The target was UPF0235 protein KC474_07105, from unclassified Cyanobacteriota.

Target sequence: MIVVRSYKTGALLPVKVVPNSSQSCIDVPEAGDTALRVRVQAVPDKGQANTAVCRLLASVLAVPKQSVVVHRGQTSRQKQIWVSTLTPAQVLEALHAAIGGEGRLVLG

Starting minibinder sequence: MSEEEREILRRMAERIRRILRRVEEALRRGGLEEAWRLLREMLVYMEFFAQYMVLSGGSDERAIEAYAYFLREAERIREELRRRQQ

Structure prediction before any mutation:
């Protein structure tokens, strides 16, 4: 289960980064997943992947880019992403609407 | 629990019901791979729904009943799919 937890003014979202993808998108979760799989075109290391992940999530969650930062796992594919402007419930609602809609999440 | 939270739970439950109808439609036309895919998708939305229920106080009886219903339907469909693939 992907668990979204409270942290300071916002929420922590567990993410697994898949670098070197053909497009930037969020995978539809599988039952039992513990992290949201986020695909990015950037190479697997350094700030480029982190910047791409945060930008994509900010777009999906409809929040400013600066409100989405890597809290832990800066050099790991397994990251904790802090969304400073949304509660855990608000993050869950946004993901539920975005993932399950009439189609898959695709960021242009 | 606020009325806004109750409305969000209602909308989440309705999305799960729409997926359930699609699973049943796939079953009727013999699309077993599609039915499995939709069932797995339904389970994910149920996990998000359950987590939201807990975070919003877990006191809405209609949401609890809806979740229990979805659990029973998911199991029924899973058994049906296993039976058809033997």
């Amino acid at each position: 289960m992907i668990v979204v937890r409270s942290y300071k003014t916002g929420a922590l979202l567990p993410v697994k980064v898949v670098p070197n993808s053909s497009q930037s998108c969020i995978d539809v979760p599988e039952a039992g997943d513990t992290a949201l799989r986020v695909r990015v075109q950037a190479v697997p290391d350094k700030g480029q992947a982190n910047t791409a992940v945060c930008r994509l999530l900010a777009s999906v969650l409809a929040v400013p880019k600066q409100s989405v930062v890597v809290h832990r796992g800066q050099t790991s594919r397994q990251k904790q992403i802090w969304v400073s402007t949304l509660t855990p419930a608000q993050v869950l609602e946004a993901l539920h609407a975005a993932i399950g809609g009439e189609g898959r999440l695709v960021l242009g | 629990m606020s009325e806004e939270e109750r409305e969000i739970l209602r909308r989440m439950a309705e999305r799960i019901r729409r997926i359930l109808r699609r699973v049943e439609e796939a079953l009727r036309r013999g699309g077993l791979e599609e039915a499995w895919r939709l069932l797995r998708e339904m389970l994910v939305y149920m996990e998000f729904f359950a987590q939201y229920m807990v975070l919003s106080g877990g006191s809405d009886e209609r949401a609890i009943e809806a979740y229990a219903y979805f659990l029973r339907e998911a199991e029924r469909i899973r058994e049906e799919l296993r039976r058809r693939q033997q």

Every structure and binding outcome here was predicted, and none was checked by experiment.

## Mutant 1: M12N

We begin in the binder's first helix, where M12N was a predicted loss for binding. The methionine had rested against target H96, and with asparagine the binder could not be placed reliably. A short polar side chain probably covered that ring poorly. The starting design remained the template, the best design so far.

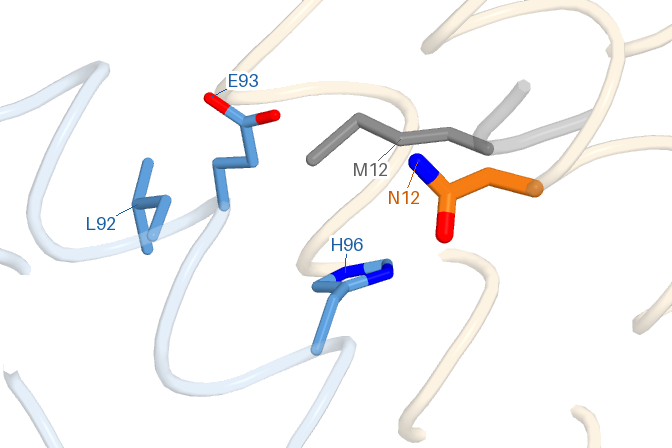
M12N near target L92, E93 and H96, with the old side chain gray, the new one orange and target residues blue. These views use one predicted model apiece and draw its polar contacts as dashes; some don't hold up in repeat predictions, and the text doesn't count them.

## Mutant 2: I8V/L55H

Incorporating I8V/L55H boosted predicted affinity. Valine kept the isoleucine's contact with target E93. In the second helix, histidine preserved the leucine's packing against target P88 and A89 and added a hydrogen bond to the backbone of target V4. That bond is a plausible explanation, although neither mutation was tested alone. Both entered the template.

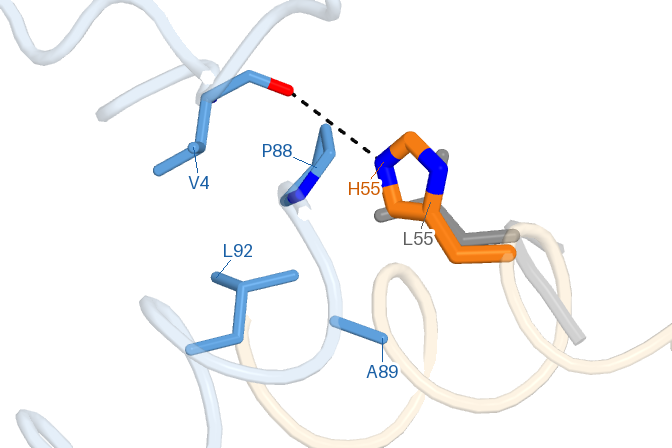
L55H among target V4, P88, A89 and L92.

## Mutant 3: Y45L/Y52K

For Y45L/Y52K, the prediction was a large setback. Binder Y45 had lain against target H96 and I99, hydrogen bonding to the latter's backbone, while binder Y52 had covered target A89. Without these tyrosines, no dependable complex emerged. Losing broad aromatic surfaces may have been the trouble, but we cannot apportion the blame. The template stayed.

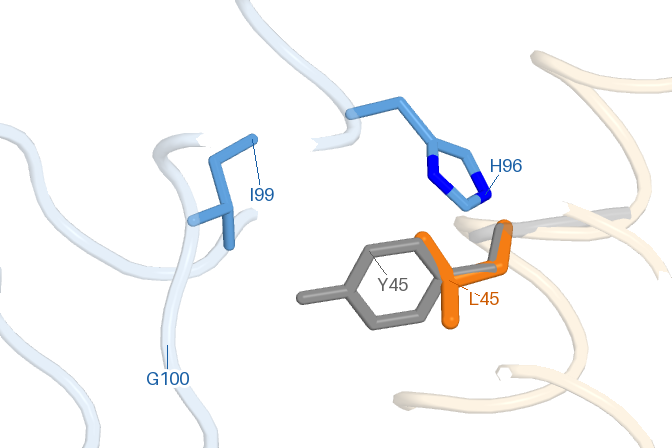
Y45L laid onto the earlier design's pose, beside target H96, I99 and G100.

## Mutant 4: Q51M

The Q51M mutant lost much of the template's predicted affinity and was dropped. The glutamine had touched target M1 and L92 while hydrogen bonding to the backbone of target I2 and V4. Methionine has similar reach but no amide, which may explain why the binder's position became uncertain.

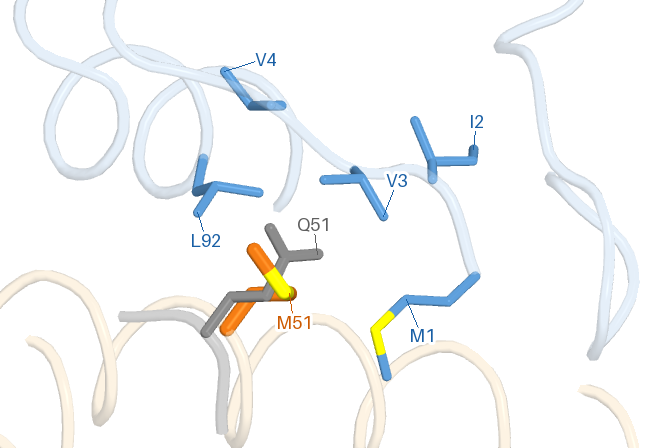
Q51M beside target M1, I2, V3, V4 and L92.

## Mutant 5: V44I/Q51A

Set against the template, V44I/Q51A was a far weaker binder in the prediction, with no settled placement. Binder V44 had met target P29 and E30, and isoleucine added bulk there. Alanine removed the amide that bonded to the target backbone. Given Q51M, that removal seems the likelier cause, though V44I may have contributed. Neither was kept.

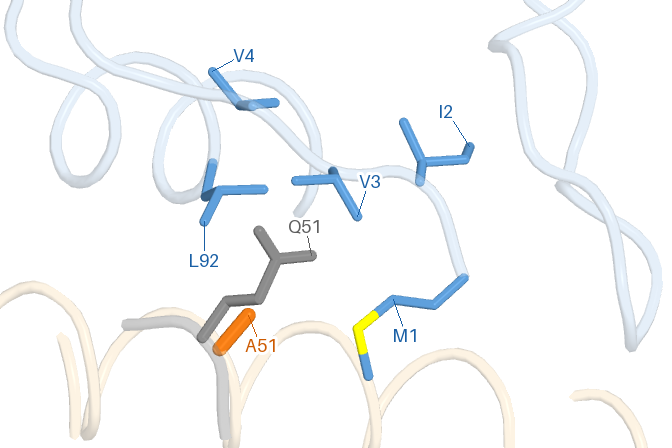
Q51A with target M1 through V4 and L92.

## Mutant 6: Q51W

Q51W was a large loss for predicted binding, so the template stood. The glutamine's links to target I2 and V4 gave way to a complex of uncertain geometry. Tryptophan can donate a hydrogen bond, but its bulky ring lacks the amide's oxygen and presumably could not match that backbone.

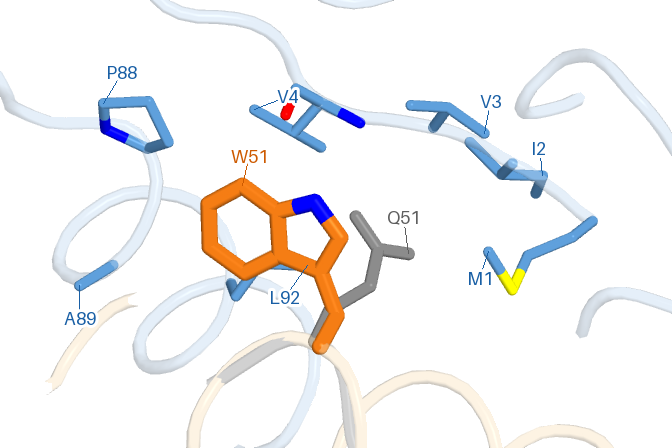
Q51W overlaid on the earlier pose, with target M1 through V4, P88, A89 and L92.

## Mutant 7: R15G/F48M

Incorporating R15G/F48M reduced modelled affinity. Binder R15 had leaned on target H96 and bonded to the backbone of H96 and A97, whereas glycine made no lasting contact. Binder F48 had nestled among target L92, L95, H96 and I99, of which methionine reached only H96. Lost hydrogen bonds, thinner hydrophobic packing or glycine's tendency to loosen a helix could each have mattered. The pair was discarded.

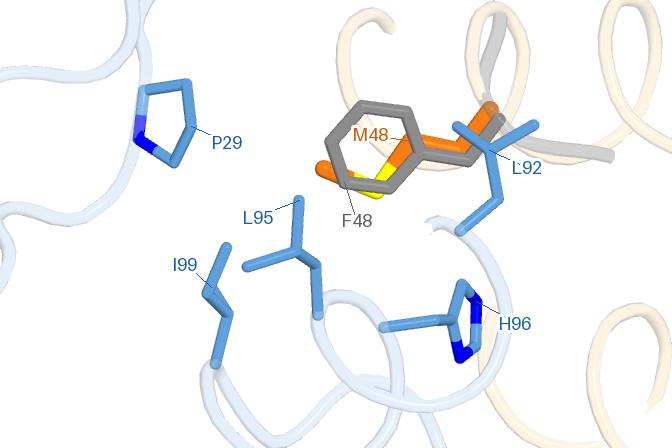
F48M facing target P29, L92, L95, H96 and I99.

## Mutant 8: V44W/Y52R

V44W/Y52R amounted to a major predicted setback, and the binder found no reliable seat. A large ring replaced the valine beside target P29 and E30, and a charged chain replaced the tyrosine over target A89. Crowding at one site or a charge against nonpolar surface at the other might account for it. The template was unchanged.

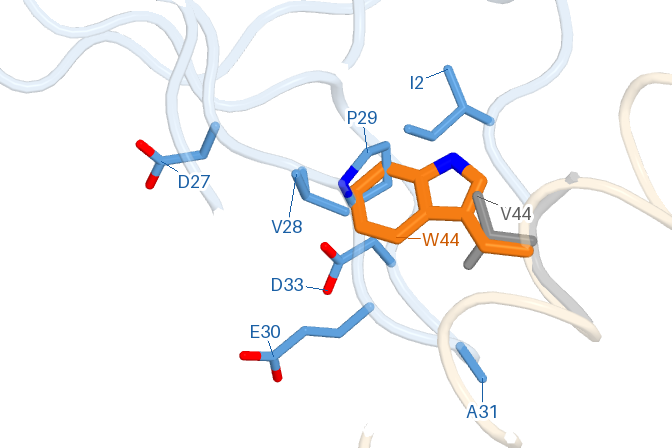
V44W superimposed on the earlier pose, near target residues including P29, E30 and A31.

## Mutant 9: Q51D

The Q51D mutant was predicted to lose a great deal of affinity, and its binding arrangement was unresolved. Aspartate is shorter than glutamine, and its charged side chain cannot donate hydrogen bonds. Polarity alone, it seems, did not satisfy the backbone of target I2 and V4. Glutamine stayed.

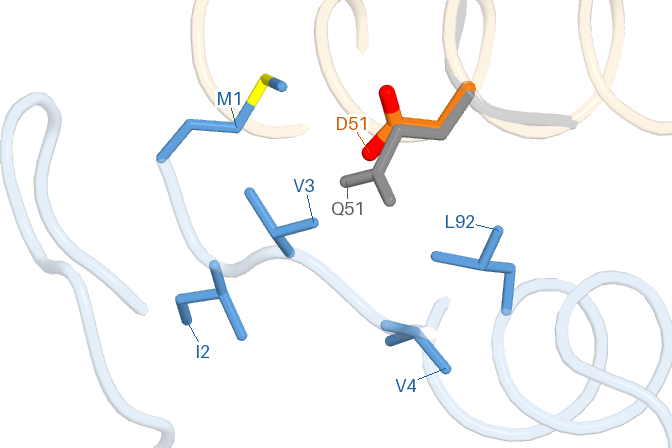
Q51D placed on the earlier pose, alongside target M1 through V4 and L92.

## Mutant 10: F48P/Y52M

Compared with the template, F48P/Y52M was a much weaker predicted binder and could not be positioned with confidence. It removed both the ring lying against target L92, L95, H96 and I99 and the ring over target A89. Proline may also have distorted the binder's second helix. Neither mutation went forward.

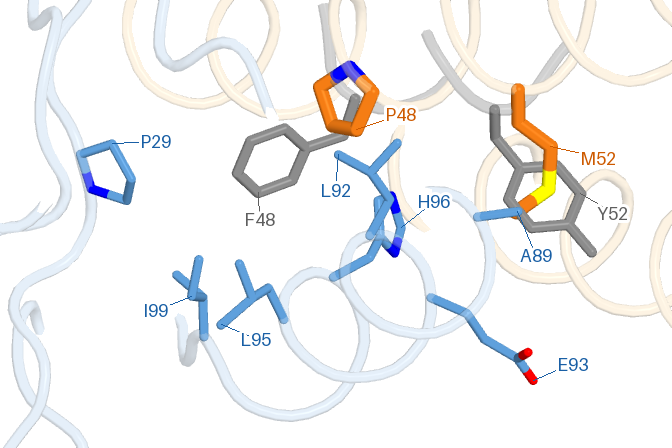
F48P/Y52M laid onto the earlier pose, with target residues including A89, L92, L95, H96 and I99.

## Mutant 11: V8S

V8S was roughly neutral for predicted binding. Serine kept the valine's contact with target E93 and added a hydrogen bond to it. Elsewhere, binder R15 now touched target A97, and binder Y52 touched target E93. These additions brought no clear benefit, perhaps because the new bond merely replaced one to water. The template retained valine.

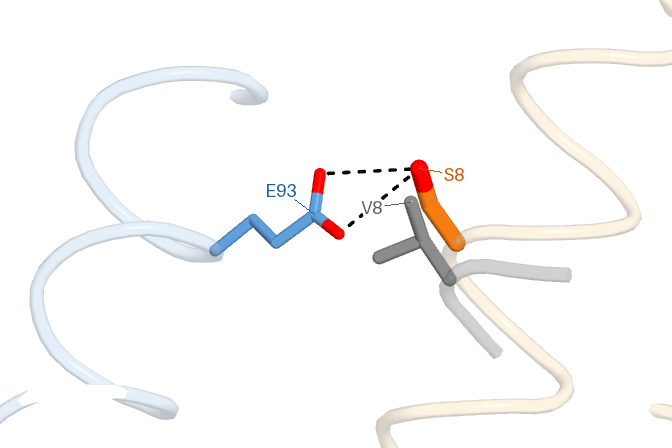
V8S next to target E93.

## Mutant 12: M12F

Incorporating M12F greatly boosted predicted affinity. Where methionine had touched only target H96, phenylalanine lay against both E93 and H96. Recall that asparagine did worse than methionine here. Together, these results suggest that this part of the target helix rewards a broad nonpolar face. This mutant became the template.

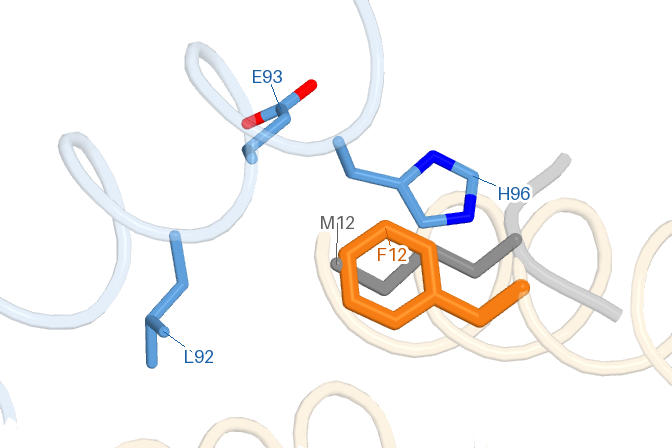
M12F beside target L92, E93 and H96.

## Mutant 13: R11S/R15Y

The computed verdict on R11S/R15Y was a severe setback. Binder R11 had formed a salt bridge with target E93, while binder R15 had rested on target H96 and G100 and bonded to their backbone. With both arginines replaced, the docking became unreliable, probably for want of those long polar tethers. The template kept both.

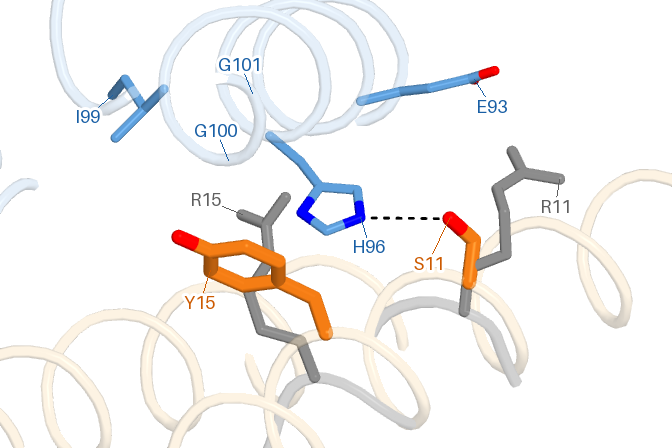
R11S/R15Y near target E93, H96, I99, G100 and G101.

## Mutant 14: R15Q/Q51L

The R15Q/Q51L mutant lost predicted affinity heavily, had no trustworthy bound position and was set aside. Glutamine offered less reach than arginine toward target H96 and G100, and leucine's side chain could not hydrogen bond to target I2 and V4. This fitted the other replacements of binder Q51, leaving the share of R15Q unknown.

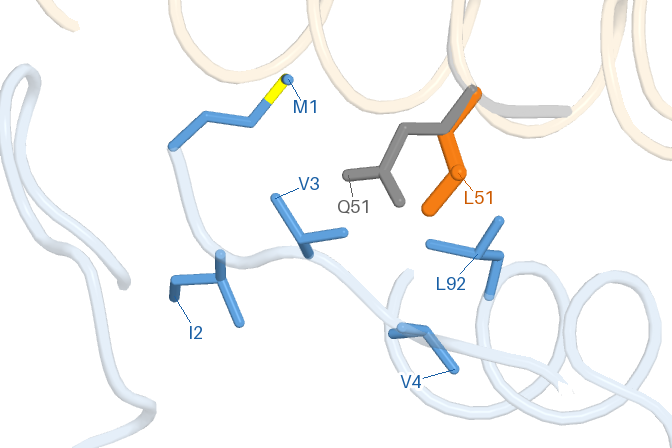
Q51L overlaid on the earlier pose, by target M1 through V4 and L92.

## Mutant 15: E4R/E41Q

Set against the template, E4R/E41Q was a far stronger predicted binder. Neither glutamate had made steady contact with the target. In the first helix, binder R4 now formed a salt bridge with target E93, while Q41 in the second helix remained unengaged. The bridge is the visible explanation, but shedding negative charge at either position could also have helped. The pair joined the template.

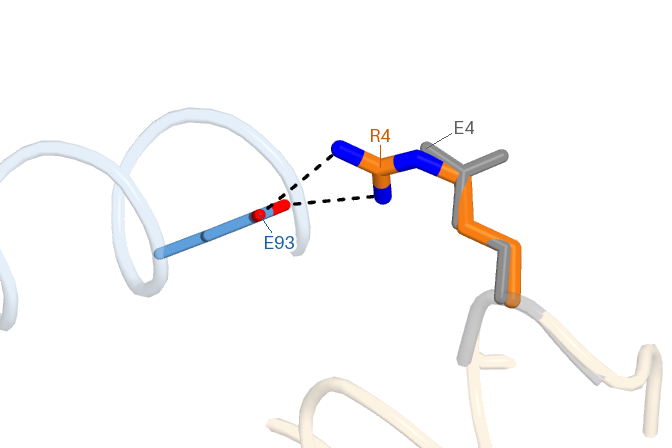
E4R with target E93.

## Mutant 16: R11S/R15Y

On this template, R11S/R15Y was a large predicted loss for binding. Serine traded the salt bridge to target E93 for a hydrogen bond to target H96. Tyrosine still touched target H96 and G100 but made none of the arginine's hydrogen bonds. The binder shifted, its F12 leaving target E93 and its F48 leaving target L95. Binder R4 apparently could not compensate, and the pair was again dropped.

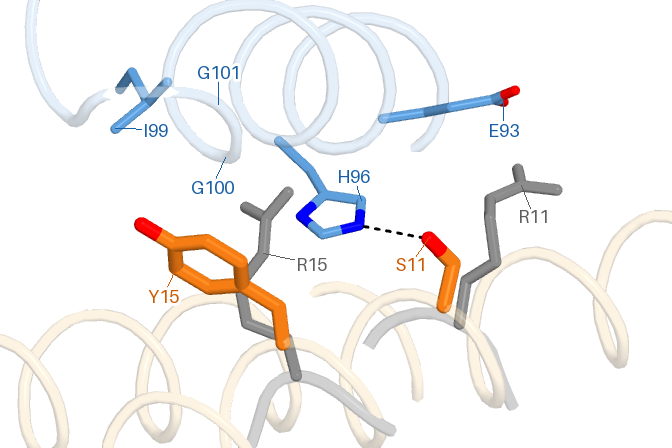
R11S/R15Y alongside target E93, H96, I99, G100 and G101.

## Mutant 17: R37K

Incorporating R37K left predicted affinity about the same. Neither side chain consistently reached the target from this spot in the second helix, and the charge was conserved. Binder R15 lost its hydrogen bond to the backbone of target G100, a change the local contacts did not explain. The template was retained.

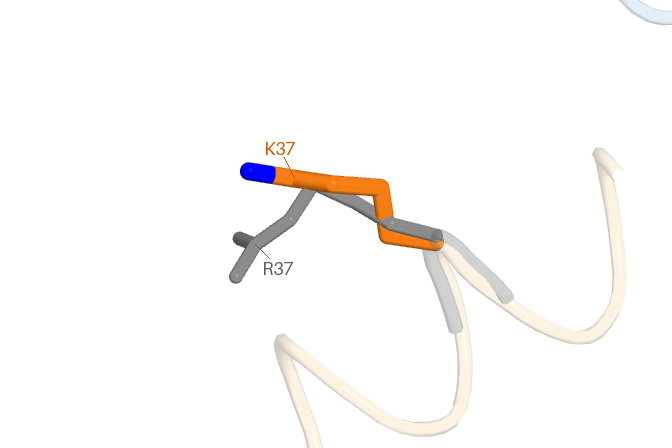
R37K, with no target residue close enough to be drawn.

## The resulting design

The best design overall was mutant 15, carrying E4R/I8V/M12F/E41Q/L55H. It was predicted to bind far better than the start, through a confidently modelled interface.

Final sequence: MSEREREVLRRFAERIRRILRRVEEALRRGGLEEAWRLLRQMLVYMEFFAQYMVHSGGSDERAIEAYAYFLREAERIREELRRRQQ

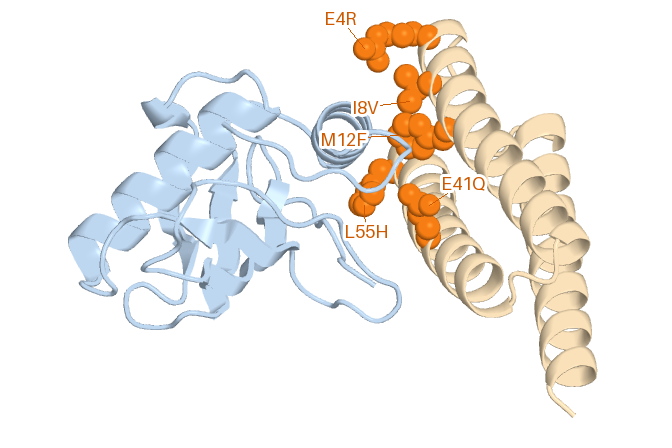
The whole final complex, with the target pale blue, the binder pale orange and side chains that differ from the start as orange spheres.

So what did this target want? Along the binder's first helix, the predictions favored an aromatic ring at position 12 against target E93 and H96, the clearest gain from a single mutation. They also favored arginines at 4 and 11 pairing with target E93, and another at 15 bonding to the backbone where the target helix ends, though those were only changed in paired mutations. Position 8 accepted valine or serine.

Along the second helix, they favored glutamine at 51 and histidine at 55, both hydrogen bonding to the backbone near the target's N-terminus. Around these sat a compact valine at 44 and aromatic rings at 45, 48 and 52 covering the target helix. Of these positions, only 51 was tested alone.

The predictions argued most consistently against replacing binder Q51, whether with something small, greasy, bulky or acidic. They also argued against stripping the aromatic rings or interface arginines, and general chemistry adds a caution against proline or glycine within these helices.